Antibody variants against the phosphocarrier protein HPr

A glutamate on one strand of the bacterial phosphocarrier protein HPr lay where the light-chain loops of an antibody Fv converged, while the heavy chain covered the neighbouring helices. All structures and binding outcomes here came from computational prediction, and none was measured in an experiment.

Target sequence: MIETKIKIINKLGLHARASAKFVSTTSRFQSHIEVIKDSQTVNGKSIMGVMMLAANKGCELTLRIEGPDEVEMEKAVVDLINNCFGEPE

Starting antibody: VH: EVQLVQSGAEVKKPGESLKISCKGSGYDFEYYAIGWVRQMPGKGLEWMGIIYIFFDITRYSPSFQGQVTISADKSITTAYLQWSSLKASDTAMYYCARLPTYYNPDSLHWGQGTLVTVSS VL: DIVMTQTPLSSPVTLGQPASISCRSSQSVKNFSGTTYLYWLQQRPGQPPRLLIYEASKRVSGVPDRFSGSGAGTDFTLKISRVEAEDVGVYYCMQSMRFPYTFGGGTKVEIK

Computed backbone of the complex, before any changes:
């Protein structure tokens, strides 16, 4: 199991388009992922779950990942977030 | 229909290089990971490594790290397994396999196999 | 690495009789969400492997219901309720909970 803390850095945060990219990325892997904000835990493969977090720029998330490709999933998700979900800002 | 079609059987000598192929069709090639499995004559199955094509991430089982190269060419929907210098102990059947995803957990598809024979 | 231990190595069976294959993992193959990364594969003579069972107990579409998987934790079983001639081959369990993914040593099912 991998547990990683990461900060949202894109201007709009986990809005609809960013959340769709998040779930598109996580859904390519077999491993399970939970996304934790404060005391709220959501399924990181559910677009509705991820959007309900309402994670804005500067929020710290905890990613809990476990499964066959947990290392590769963590890398792909961390890279996506640190690249602002492919948004210019 | 999902298909994985592998290149034909190879007869090689020790020290020669070899690159075998696995062409995927009937699905979104980049969406799925491709792995390679070795079956030595009369033996069981061993995972060699996996390529996550969309992310360009390759992972090798420890006993195969540095022994082979796994790659893919998205433009022709083909994955590869390559040796720079074959050994007699590389004689085996080699399978490619398309790995399951979260949405397709029952979807483990296999190529027909490529027999590689390495002898002097 | 997770070691997968299969028994028996060979299972000669009279047509129409049951067969039972055991697979034991050296550590849990279940993640925190409850998903069990345990597979059963069939390899008929001269053919590539074929997936029969995923998540320990779920049959792939098109696999006959005479095949059933069960188990939890580290102990898993594949049963064939009535063996048919087409069931001859080698059966492998496989885990994908932790890389490198590993197979059991195989169980040869044959008609006696």

Antibody residues carry H: for the heavy chain or L: for the light chain and are numbered sequentially along each chain. Residues without a prefix, including the histidine H32, belong to HPr. Each step was compared with the reference, the best design up to that point.

In the first step, H:F54Q + H:Y102Q + L:F32D was predicted to weaken binding. H:F54 had rested against R28 and H:Y102 against K45. L:F32, in CDR-L1, had covered M1, H32, E34, R64, I65 and E66, with a hydrogen bond from its backbone to E66. The variant could not be placed reliably. Lost aromatic surface was a plausible cause, though no single mutation could be blamed.

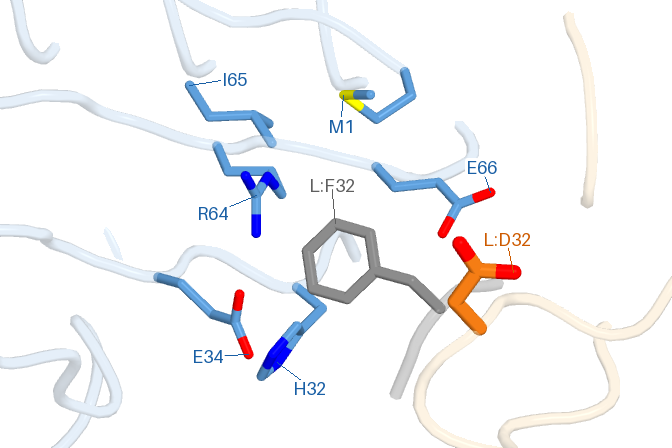
L:F32D beside H32, E34, R64 and E66, with the old side chain gray, the new one orange and target residues blue. Only one of the repeated predictions is pictured each time, with dashes for its possible hydrogen bonds; the text goes by what most predictions agree on, which may be fewer bonds.

As a variant of the reference, H:P100N + H:Y103Q + L:Y39L was a much weaker predicted binder. Originally, H:P100 lay against Q30, L:Y39 hydrogen-bonded to Q30, and H:Y103 hydrogen-bonded to S27. Leucine has no hydroxyl to offer Q30, which may have contributed, but the new arrangement was uncertain.

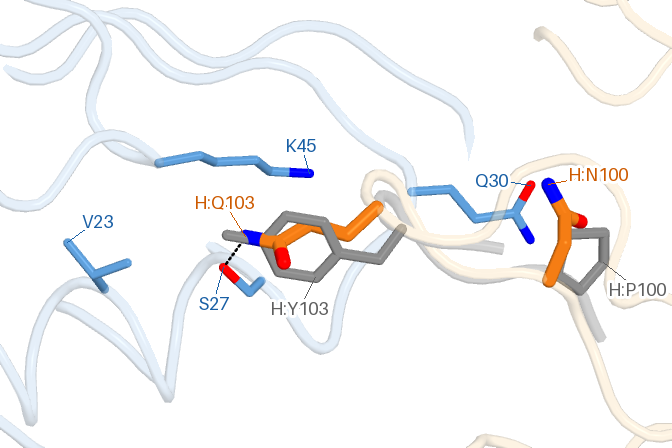
H:Y103Q and H:P100N with V23, S27, Q30 and K45.

Versus the reference, H:F54K + H:F55Q + L:F32S was probably the weaker binder, according to the prediction. It removed the rings at H:54 and L:32, along with the one at H:55 that had touched T25, R28, F29 and A76. Lysine near R28 might also have been repelled, although no dependable structure emerged to show it.

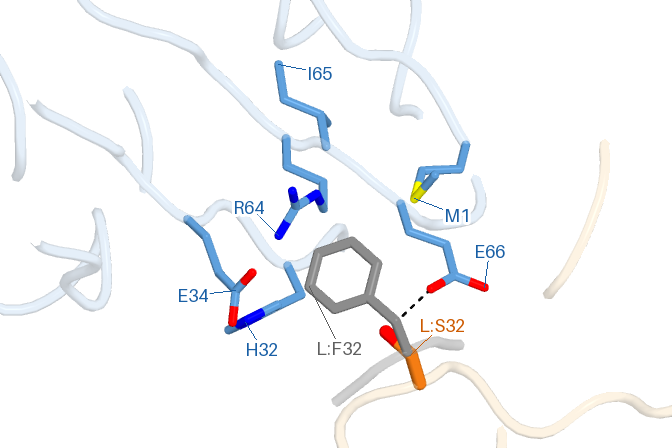
L:F32S with M1, H32, E34, R64 and E66.

Once H:F55T + H:Y103P + L:F99Y was introduced, modelled binding became neither tighter nor weaker, and the reference stayed. Threonine kept the contacts with F29 and A76 but gave up T25 and R28. Proline still touched S27 without the hydrogen bond, and either ring at L:99 only grazed P68. New contacts from H:T101 to R28 and H:Y102 to S27 may have offset losses here and elsewhere.

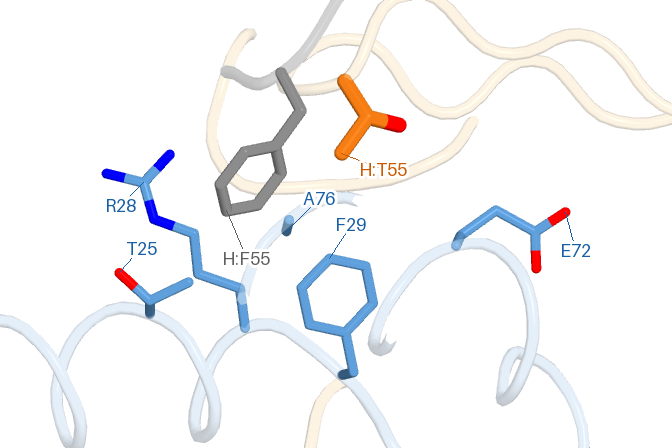
H:F55T with T25, R28, F29 and A76.

In the computational screen, L:M97F was predicted to weaken binding greatly. This CDR-L3 methionine had leaned on E66, and the variant had no trustworthy placement. A rigid ring perhaps fitted poorly where a flexible chain could adapt.

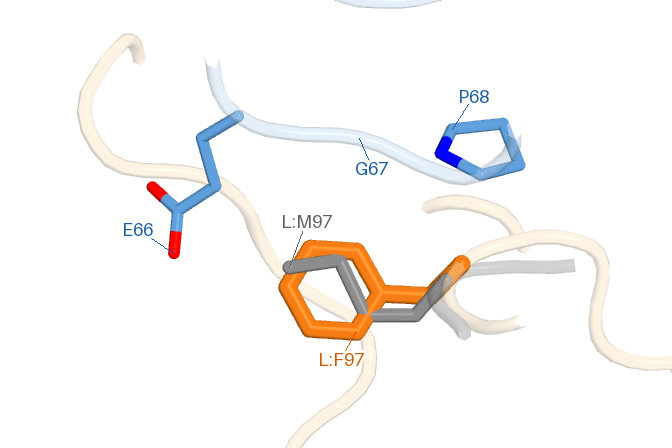
L:M97F with E66, G67 and P68.

As a variant of the reference, H:F54D + H:F55M + H:I57L was a stronger predicted binder and became the new reference. All three mutations lay in CDR-H2. Aspartate replaced the ring's contact with R28 by a salt bridge. Methionine kept F29 and shifted from T25, R28 and A76 toward E72 and K75, while leucine kept E72 but lost K75. Charge pairing or methionine's flexibility could have helped, but their effects were not separated.

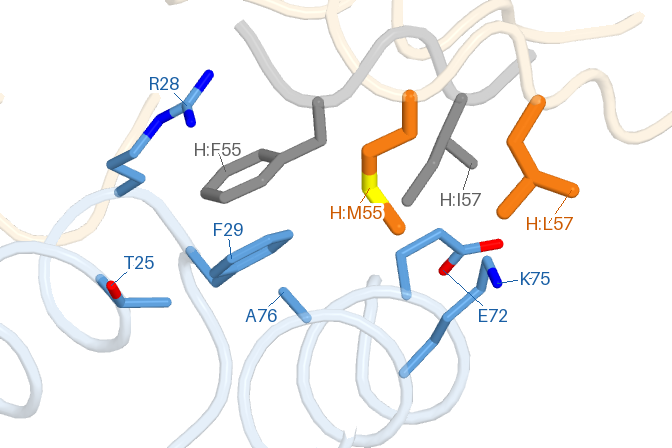
H:F55M and H:I57L with F29, E72, K75 and A76.

Versus this reference, L:F32R was computed to be much the weaker binder. This mutation isolated the phenylalanine spread across H32, E34, R64 and E66. Even charged side chains offer carbon surfaces for a ring to lie on. Arginine probably matched them poorly and brought positive charge near R64, though its position remained unresolved.

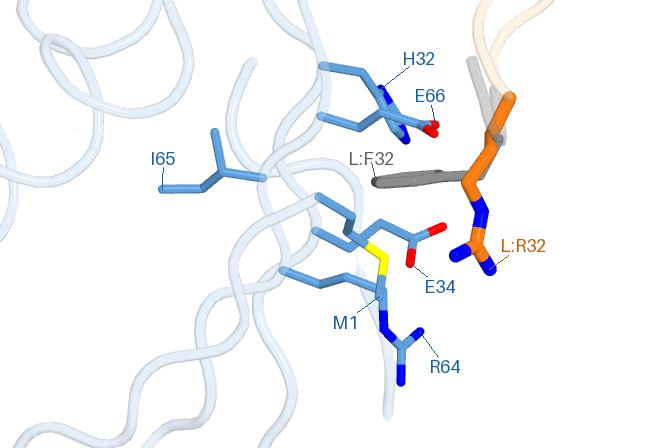
L:F32R with H32, E34, R64 and E66.

Once H:L57Y was introduced, the antibody became a tighter predicted binder, and the mutation was carried forward. Leucine had touched only E72, whereas tyrosine reached K75 as well. Its broad ring and polar tip probably suited these long, charged helix residues, even though H:R59 lost its close packing against E72.

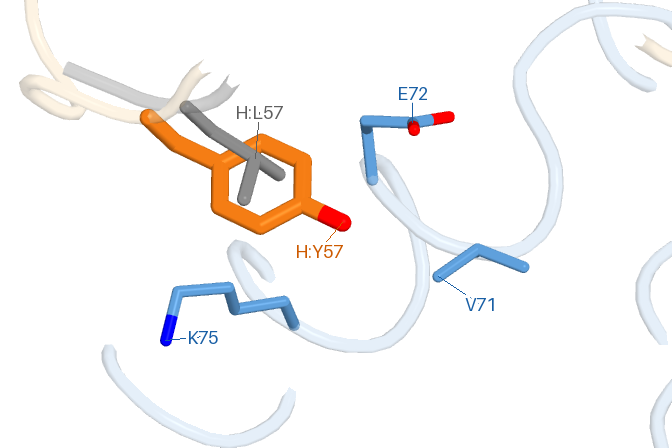
H:L57Y with V71, E72 and K75.

In the screen, L:F32N + L:Y37M + L:Y39S was predicted to weaken binding sharply. Besides the L:F32 ring, it removed the hydroxyls through which L:Y37 had bonded to the backbone of Q30 and L:Y39 to the same residue. L:Y37 had also covered G67 and P68. With no credible complex to inspect, the cost could not be divided among the mutations.

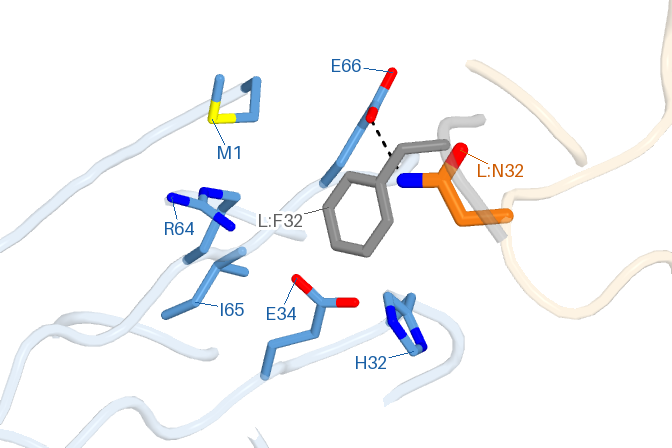
L:F32N with M1, H32, R64 and E66.

As a variant of the reference, H:Y31D + L:N31D + L:F32R was expected to bind far more weakly. Aspartate at H:31 scarcely reached R28, where tyrosine had rested. L:D31 stayed against E66 but lost asparagine's hydrogen bond to its backbone. L:R32 kept its contact and backbone bond with E66, yet left the rest of the patch and sat close to R64, supporting the idea of charge repulsion.

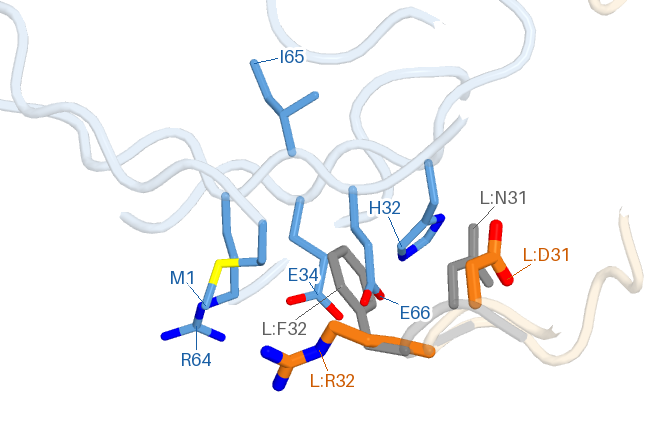
L:F32R and L:N31D with H32, R64 and E66.

Versus the reference, H:Y57H + H:T101H + H:Y103N was by far the weaker predicted binder. It altered the tyrosine against E72 and K75, the threonine that by then touched R28, and the tyrosine bonded to S27. The resulting model was too uncertain to explain the loss.

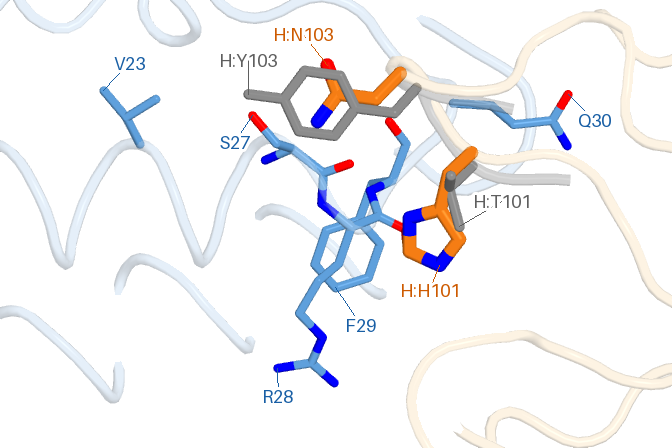
H:T101H and H:Y103N with S27, R28, F29 and Q30.

Once H:M55Q + H:D56S + L:F32T was introduced, computed binding became much weaker. In the reference, H:M55 lay against F29, E72, K75 and A76, while H:D56 had no lasting contact. The new contacts could not be established, but the result agreed with the earlier replacements of L:F32.

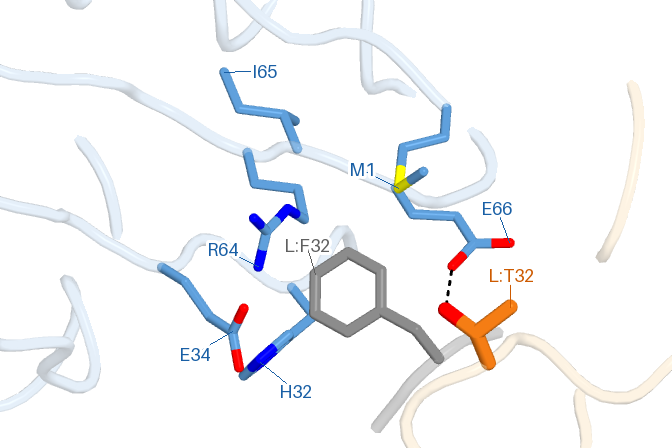
L:F32T with H32, E34, R64 and E66.

In the screen, H:D54F + H:R59I + L:N31D was predicted to strengthen binding, and this variant became the reference. Phenylalanine at H:54 traded the R28 salt bridge for packing against R28 and F29. Isoleucine at H:59 simply touched E72, where arginine had formed a salt bridge and also reached V71. L:D31 remained against E66 but now hydrogen-bonded to H32 instead of the E66 backbone. Elsewhere, H:M55 left E72 and L:Y37 lost its bond to Q30. The salt bridges thus appeared dispensable in this combination.

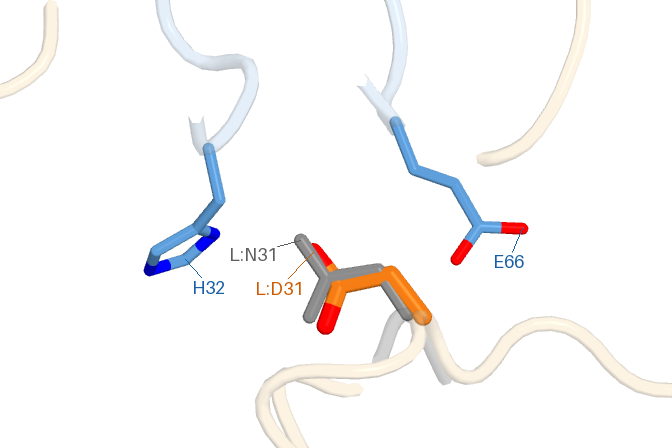
L:N31D with H32 and E66.

As a variant of that reference, H:F54H + H:Y57I + L:R98K was a far weaker modelled binder. Histidine kept R28 but lost F29, and isoleucine kept K75 but lost E72. Lysine at L:98 made no consistent contact where arginine had brushed M1 and E70. H:I59 also left E72, although H:M55 regained it. Thinner coverage by CDR-H2 was a possible cause.

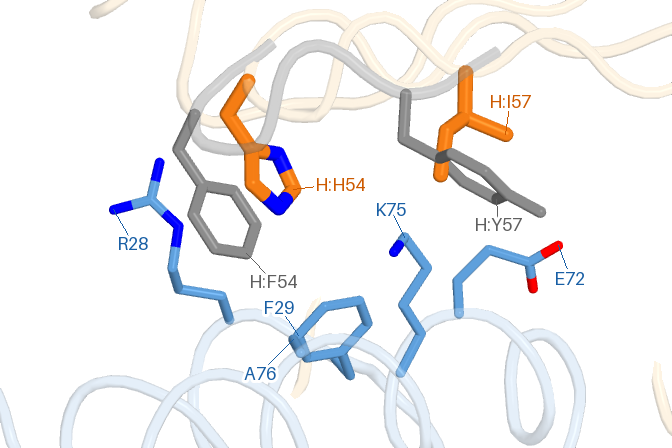
H:F54H and H:Y57I with R28, F29, E72 and K75.

Versus the reference, H:F54Y + H:M55F + H:Y57I was predicted to be much the weaker binder. Tyrosine at H:54 lost F29, and phenylalanine at H:55 exchanged K75 for T25 and R28. In CDR-H3, H:T101 parted from R28 and H:Y102 from S27. Isoleucine still touched both E72 and K75, so reaching that pair was not sufficient. The adjacent rings may have shifted the loops.

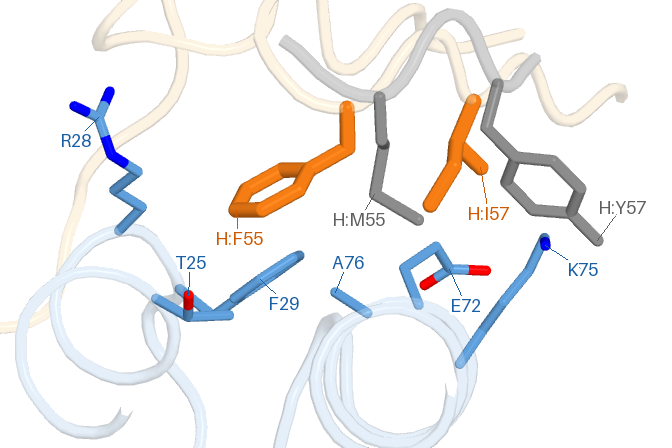
H:M55F and H:Y57I with R28, F29, E72, K75 and A76.

Once L:D31N was introduced alone, predicted binding became far weaker. Asparagine returned to bonding with the E66 backbone and gave up H32. This reversal isolated the value of aspartate, whose carboxylate probably made a better partner for the histidine. That bond had been absent when L:D31 appeared alongside L:R32, suggesting that the benefit depended on its surroundings.

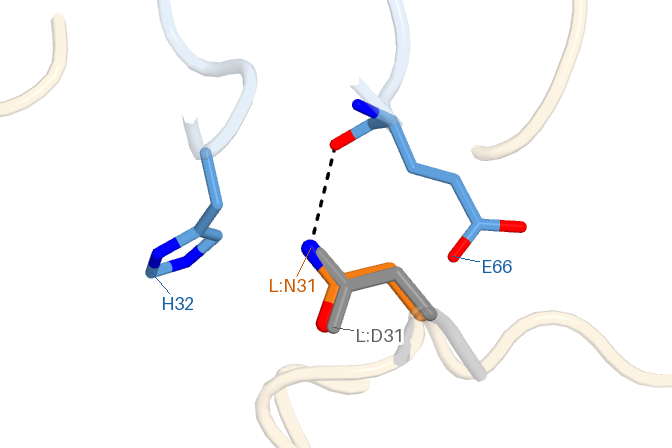
L:D31N with H32 and E66.

In the screen, H:I59R + L:F32S + L:M97F was predicted to weaken binding. Arginine recovered V71 and the E72 salt bridge, and L:F97 touched G67 as well as E66. Serine at L:32 hydrogen-bonded to E66 but abandoned M1, H32, E34 and R64, while L:Y37 lost G67 and L:S96 lost P68. The added polar bonds apparently did not repay the lost packing. The contacts did not explain why the drop was smaller than for L:M97F alone on the starting design.

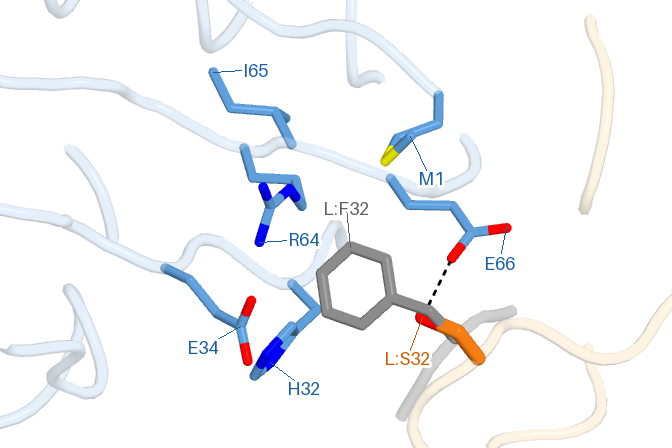
L:F32S with M1, H32, E34, R64 and E66.

The best design overall was the reference established by H:D54F + H:R59I + L:N31D. It differed from the start by H:F55M + H:I57Y + H:R59I + L:N31D and was predicted to bind far better, with moderate confidence in the modelled interface.

Final antibody: VH: EVQLVQSGAEVKKPGESLKISCKGSGYDFEYYAIGWVRQMPGKGLEWMGIIYIFMDYTIYSPSFQGQVTISADKSITTAYLQWSSLKASDTAMYYCARLPTYYNPDSLHWGQGTLVTVSS VL: DIVMTQTPLSSPVTLGQPASISCRSSQSVKDFSGTTYLYWLQQRPGQPPRLLIYEASKRVSGVPDRFSGSGAGTDFTLKISRVEAEDVGVYYCMQSMRFPYTFGGGTKVEIK

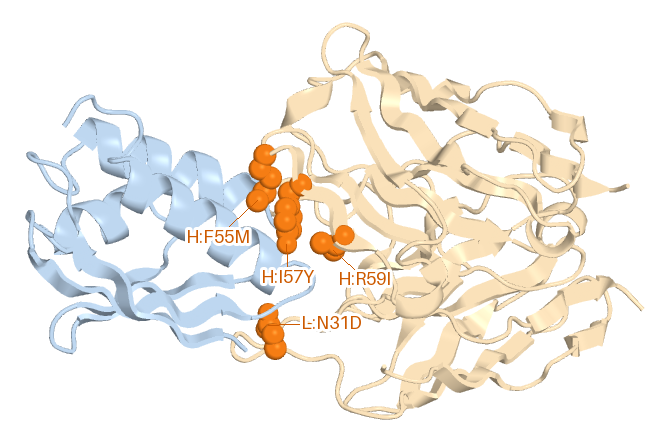
The final complex, with HPr pale blue, the antibody pale orange and side chains that differ from the start as orange spheres.

On the strands of HPr, the predictions favored aspartate at L:31 to bond with H32, phenylalanine at L:32 to cover the patch around R64 and E66, and flexible methionine at L:97. On the helix bearing E72 and K75, they favored tyrosine at H:57. Each of these preferences was supported by a single mutation. Evidence from combinations, and therefore less certain, favored hydrophobic packing from H:F54, H:M55 and H:I59 across R28, F29 and that helix, along with keeping L:Y37 and L:Y39 near H32 and Q30. The predictions argued against polar or charged replacements at L:32, phenylalanine at L:97 and smaller side chains at H:57. Although the site was rich in charge, they generally favored covering it with well-fitted side chains and selected hydrogen bonds, and an added salt bridge was no guarantee of a better design.